Interviewer: The target is the death-on-curing family toxin of a type II toxin-antitoxin system from Komagataeibacter.

Target sequence: MNEPEFLEVDAVLFLHDCALREYGGAQGIKSADLLHSALDRPLNRYHYADPVPVDLFDIAAAYAFGIAGNHPFNDANKRTGWACCVLFLKANGQNVAITAPDVVERMVALVERKIDETEFAIWLRKHQLP

Starting antibody Fv, numbered sequentially along each chain: VH: EVQLVQSGAEVKKPGSSVKVSCKASGGTFRLSVISWVRQAPGQGLEWMGGIAPLFDITNYAQKFQGRVTITADESTSTAYMELSSLRSEDTAVYYCARSSVANIFGIDSWGQGTLVTVSS VL: NFMLTQPHSVSESPGKTVTISCTRSSGSSLVSIIYWYQQRPGSAPTTVIYRGGRRHSGVPDRFSGSIDSSSNSASLTISGLKTEDEADYYCQSLEASPFGKVFGGGTKLTVL

All structures and binding outcomes here are computed, not measured.

What does heavy F55L do?

Designer: This mutant is predicted to bind far more weakly than the starting design. In CDR-H2, heavy F55 rests against target F14, L15 and L87, a hydrophobic patch formed by helices. Leucine reaches only target F14, and the backbone hydrogen bond from heavy I104 to target D10 also disappears. Leucine is probably too small to cover the patch.

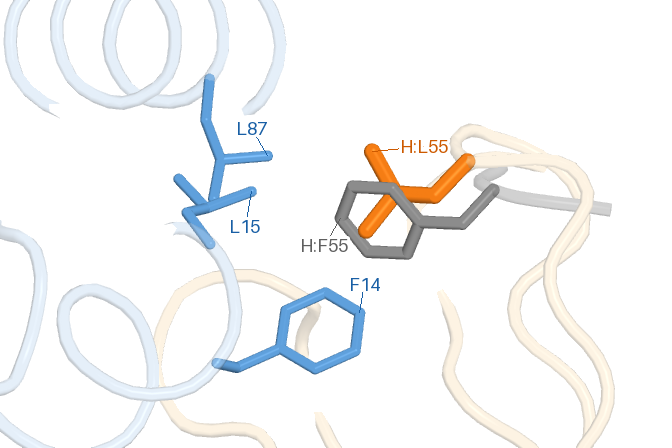
Heavy F55L, with the old side chain in gray, the new one in orange, and target F14, L15 and L87 in blue. Here and below, any dashes link polar atoms that lie close in one sampled model; the discussion ignores those that don't recur across predictions.

Interviewer: What about heavy G106N?

Designer: Predicted binding is essentially unchanged. Glycine and asparagine both merely graze target D10 from this CDR-H3 position. Light R54 gains a salt bridge to target E8, with no evident net benefit.

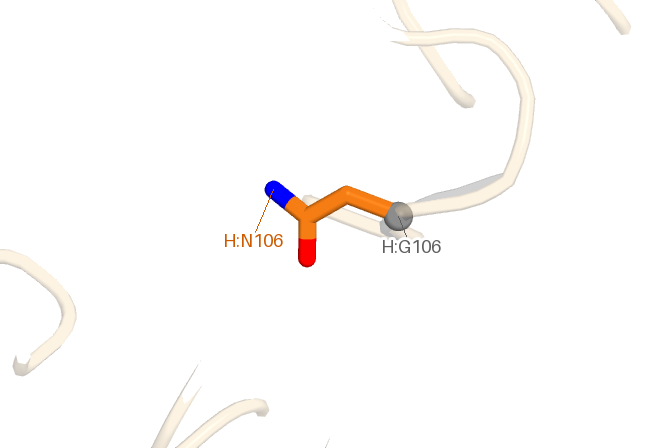
Heavy G106N, with no target residue close enough to be drawn.

Interviewer: And light L30W, in CDR-L1?

Designer: Predicted affinity stays about level. Leucine touches target I29 and A32, whereas tryptophan keeps only I29, so the bigger side chain finds no new partner.

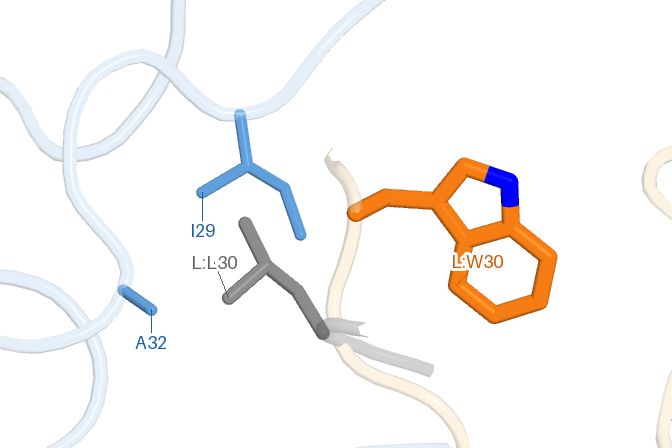
Light L30W beside target I29 and A32.

Interviewer: How does light L30G/L94N/S97Q fare?

Designer: It is predicted to bind about as tightly as the start. Glycine gives up target I29 and A32, asparagine loses a glancing contact with target D10, and neither residue at light 97 engages steadily. Light I33 also leaves target D10, while light R54 gains a salt bridge to target E8. The light L30 contacts seem dispensable, although the changes could offset one another.

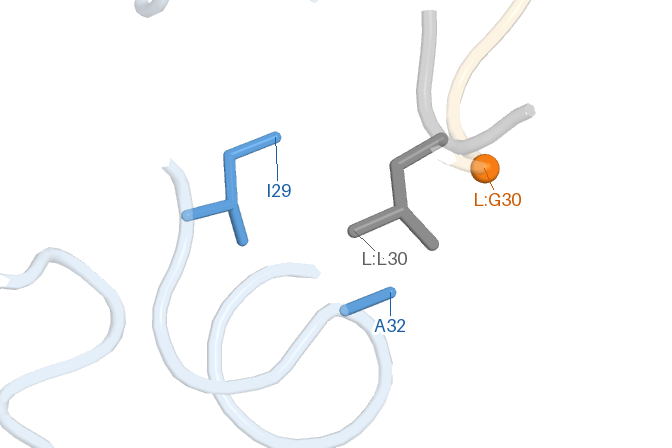
Light L30G beside target I29 and A32.

Interviewer: What happens with heavy I104V?

Designer: There is no appreciable shift in predicted binding. Valine still sits against target A11 and F14, though the backbone hydrogen bond to target D10 goes. A shorter branched side chain apparently suffices here.

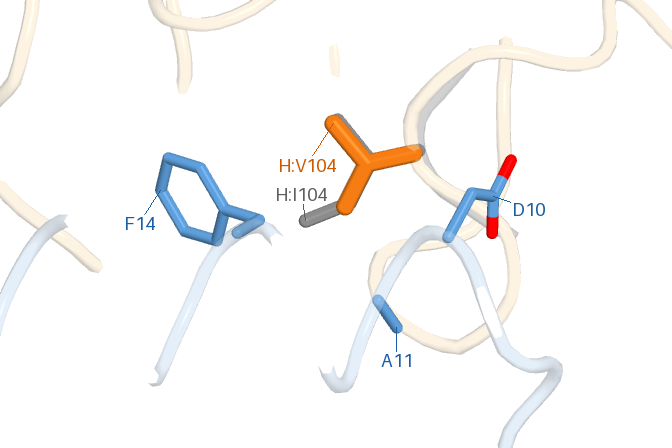
Heavy I104V with target D10, A11 and F14.

Interviewer: And heavy F55M?

Designer: Predicted affinity decreases. Methionine keeps target F14 and L87 but misses L15. Elsewhere, heavy I104 loses its hydrogen bond to target D10, light P98 leaves target F14, and light L94 gains contact with target D10. Together with the leucine result, this suggests that a broad aromatic ring fills the patch better than either aliphatic side chain.

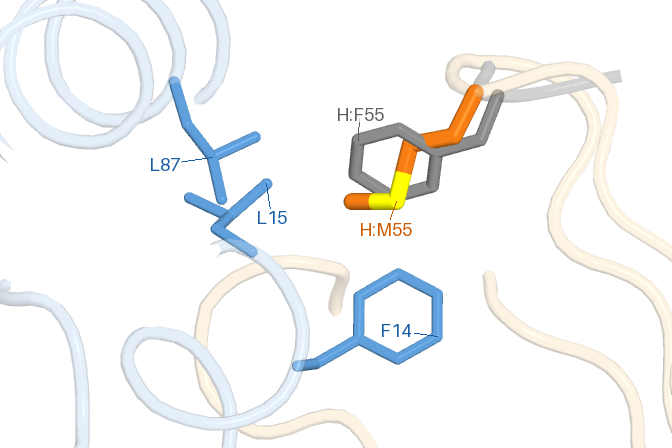
Heavy F55M with target F14, L15 and L87.

Interviewer: What does heavy A102Y do in CDR-H3?

Designer: It is predicted to weaken binding greatly, so the starting design remains the current lead. Alanine nestles against target loop residues E5 and L7, and its backbone hydrogen-bonds to that of target E8. The mutant cannot be placed reliably, so its contacts are unknown. Tyrosine's rigid ring may not fit where the backbones come so close.

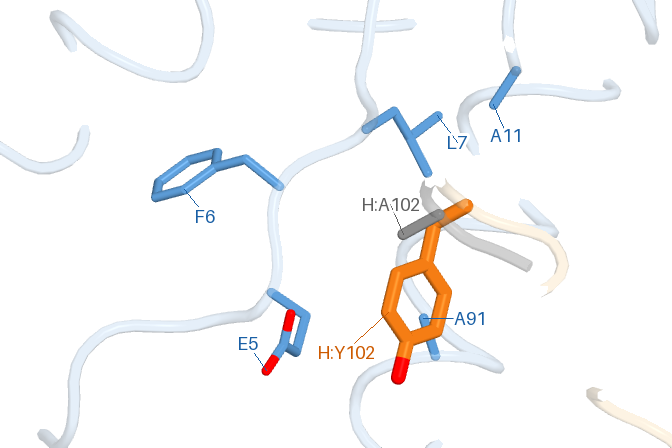
Heavy A102Y with target E5, F6, L7, A11 and A91.

Interviewer: How about light G100S, in CDR-L3?

Designer: Predicted binding is improved, and this becomes the current lead. Neither glycine nor serine contacts the target steadily. Light L94 gains packing against target D10, but light L30 leaves target A32, light P98 leaves target F14, and heavy I104 loses its hydrogen bond to target D10. These contacts do not explain the gain; serine might restrict the loop's flexibility.

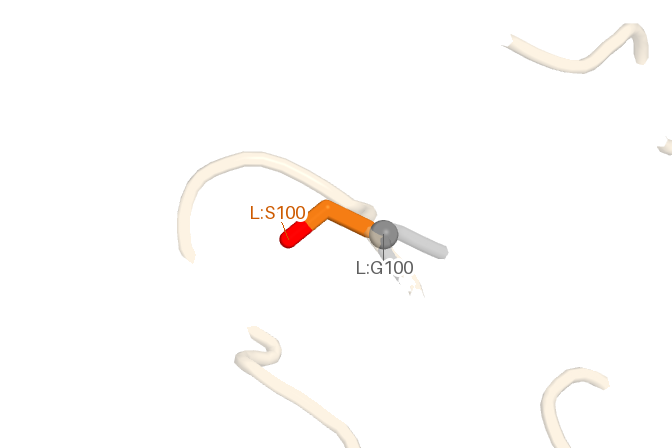
Light G100S, with no target residue near enough to be shown.

Interviewer: On that background, what does light A96V do?

Designer: The mutant is predicted to bind more tightly, and the change is carried forward with light G100S. Alanine touches only target L13, while valine spans L13 and D17, a helical turn apart. Its extra methyl groups plausibly cover more of the helix, outweighing the lost contact between light L94 and target D10.

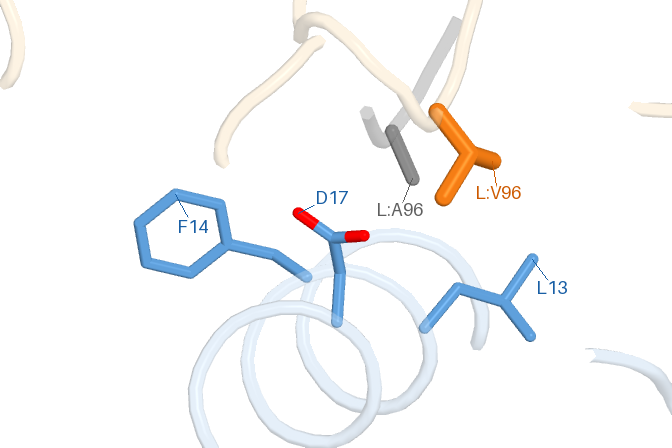
Light A96V with target L13, F14 and D17.

Interviewer: What about heavy I57V/A102R together with light S97K?

Designer: Predicted binding is reduced relative to the current lead. Arginine keeps alanine's contacts and adds salt bridges to target E5 and E8, plus a hydrogen bond to the backbone of target F6. However, shortening heavy I57 loses target F14, and lysine forfeits the hydrogen bond that light S97 now makes to target D17.

Hydrogen bonds from heavy S100 to target E5 and from heavy F105 to target D10 also vanish, as does light R51's packing against target E8. The new charge pairs apparently fail to repay these losses, but no single change can be blamed.

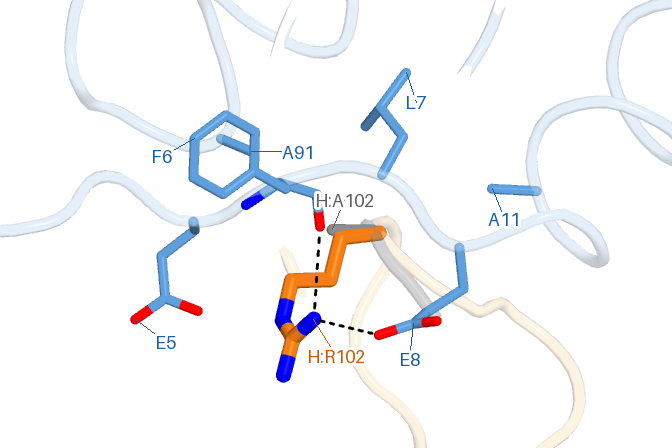
Heavy A102R with target E5, F6, L7, E8, A11 and A91.

Interviewer: And light F99I?

Designer: Predicted affinity hardly moves, and the current lead stays. Isoleucine lies against target F14 just as phenylalanine does, suggesting that this contact can do without an aromatic ring.

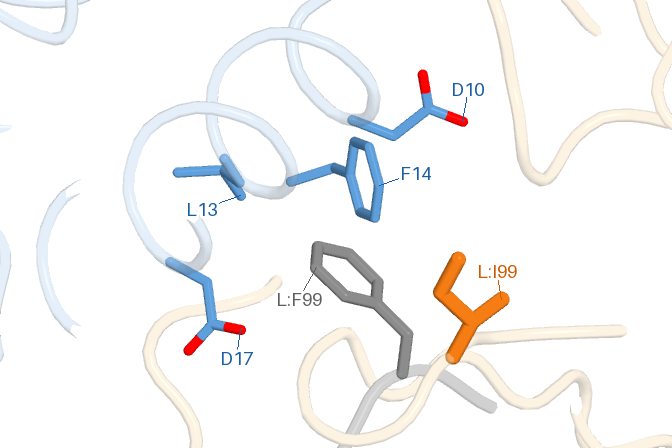
Light F99I with target D10, L13, F14 and D17.

Interviewer: How does heavy A102T/G106A with light R54K fare?

Designer: Predicted affinity increases, and all three changes join the current lead. Threonine preserves the packing against target E5 and L7 and the backbone pairing with E8, and adds a hydrogen bond to E5. Heavy A106 only brushes target D10, like the glycine it replaces, and light K54 drops a faint contact with target E8.

Heavy N103 also gains a hydrogen bond to target D10, while heavy L54 leaves target K90. A compact polar residue may suit heavy 102, but its contribution is not isolated.

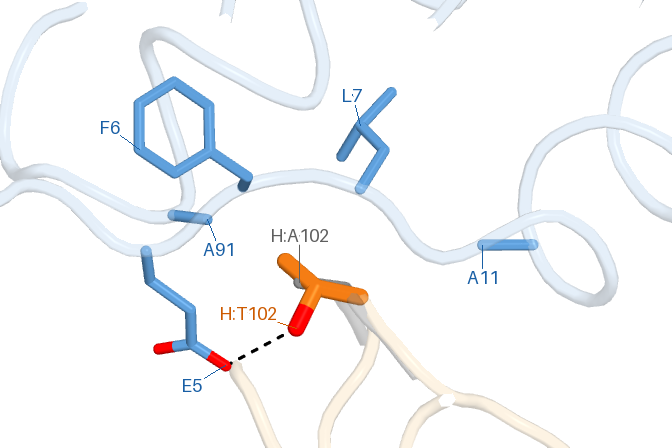
Heavy A102T with target E5, F6, L7, A11 and A91.

Interviewer: What does light L30M do?

Designer: It leaves predicted binding much the same and is not kept. Methionine, like leucine, touches target I29. This fits the tolerance seen with tryptophan and glycine.

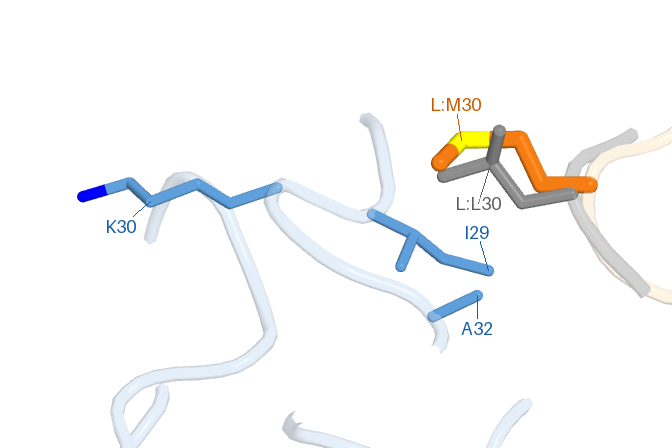
Light L30M with target I29, K30 and A32.

Interviewer: And light S97G?

Designer: This mutant is predicted to bind about as well as the current lead, which keeps its serine. The hydrogen bond to target D17 gives way to a backbone hydrogen bond to target R21, and heavy N103 loses its bond to target D10. The exchanges may roughly balance.

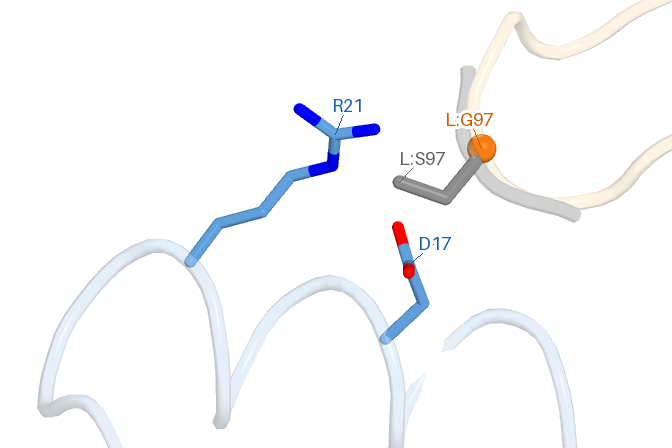
Light S97G with target D17 and R21.

Interviewer: What happens with heavy F105R?

Designer: Predicted affinity decreases sharply. In the current lead, phenylalanine lies against target D10 and F14, with a backbone hydrogen bond to D10. Arginine keeps both D10 interactions and adds a salt bridge there, but abandons F14. Light I33 loses target V9 and D10, and heavy N103 loses its bond to target D10, although heavy L54 regains target K90. A charge in this closely packed spot probably costs more in packing and desolvation than the salt bridge returns.

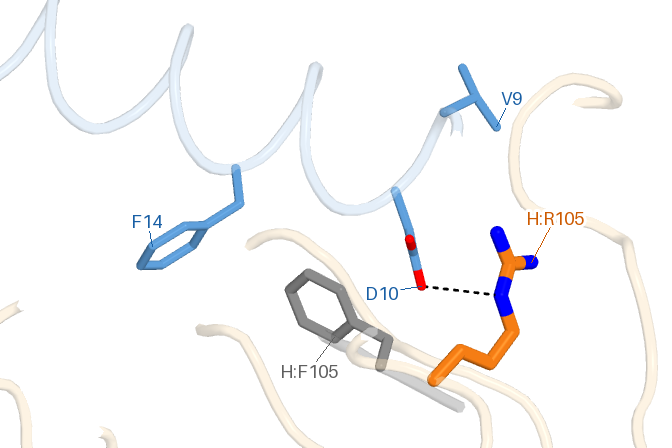
Heavy F105R with target V9, D10 and F14.

Interviewer: Which design comes out best overall?

Designer: The one carrying heavy A102T/G106A and light R54K/A96V/G100S. It is predicted to bind far more tightly than the start, with a confidently modelled interface.

Its sequence: VH: EVQLVQSGAEVKKPGSSVKVSCKASGGTFRLSVISWVRQAPGQGLEWMGGIAPLFDITNYAQKFQGRVTITADESTSTAYMELSSLRSEDTAVYYCARSSVTNIFAIDSWGQGTLVTVSS VL: NFMLTQPHSVSESPGKTVTISCTRSSGSSLVSIIYWYQQRPGSAPTTVIYRGGKRHSGVPDRFSGSIDSSSNSASLTISGLKTEDEADYYCQSLEVSPFSKVFGGGTKLTVL

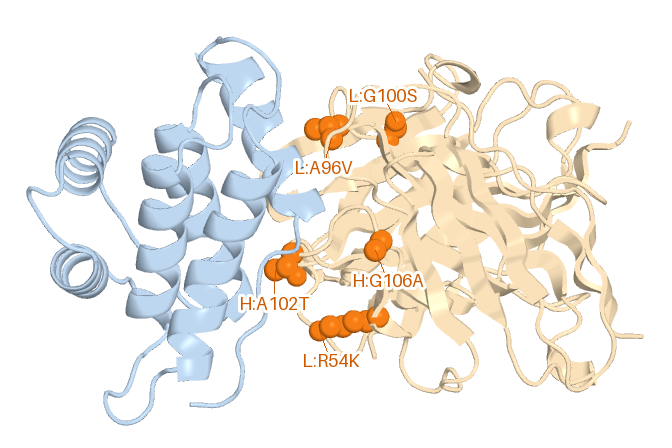
The final complex, with the target in pale blue, the binder in pale orange, and side chains that differ from the start as orange spheres.

Interviewer: What does this target want from a binder?

Designer: The predictions favor hydrophobic cover around target F14. That means phenylalanine at heavy 55, also reaching target L15 and L87, and phenylalanine at heavy 105, supported by heavy I57. Heavy 104 and light 99 accept somewhat smaller hydrophobic residues. Valine at light 96 extends the cover across target L13 and D17, and serine is preferred to glycine at light 100 despite making no steady contact.

Along the target's acidic stretch, the favored design uses hydrogen bonds from heavy S100 and T102 to E5, and from light Y35, heavy N103 and the CDR-H3 backbone to D10. Light R51 supplies salt bridges to target E5 and E8. Heavy 102 seems best kept compact, with its backbone paired to target E8, while light 30 is permissive.

The predictions argue against trading heavy F55 for leucine or methionine, placing tyrosine at heavy 102, or adding salt bridges at the expense of existing packing and hydrogen bonds.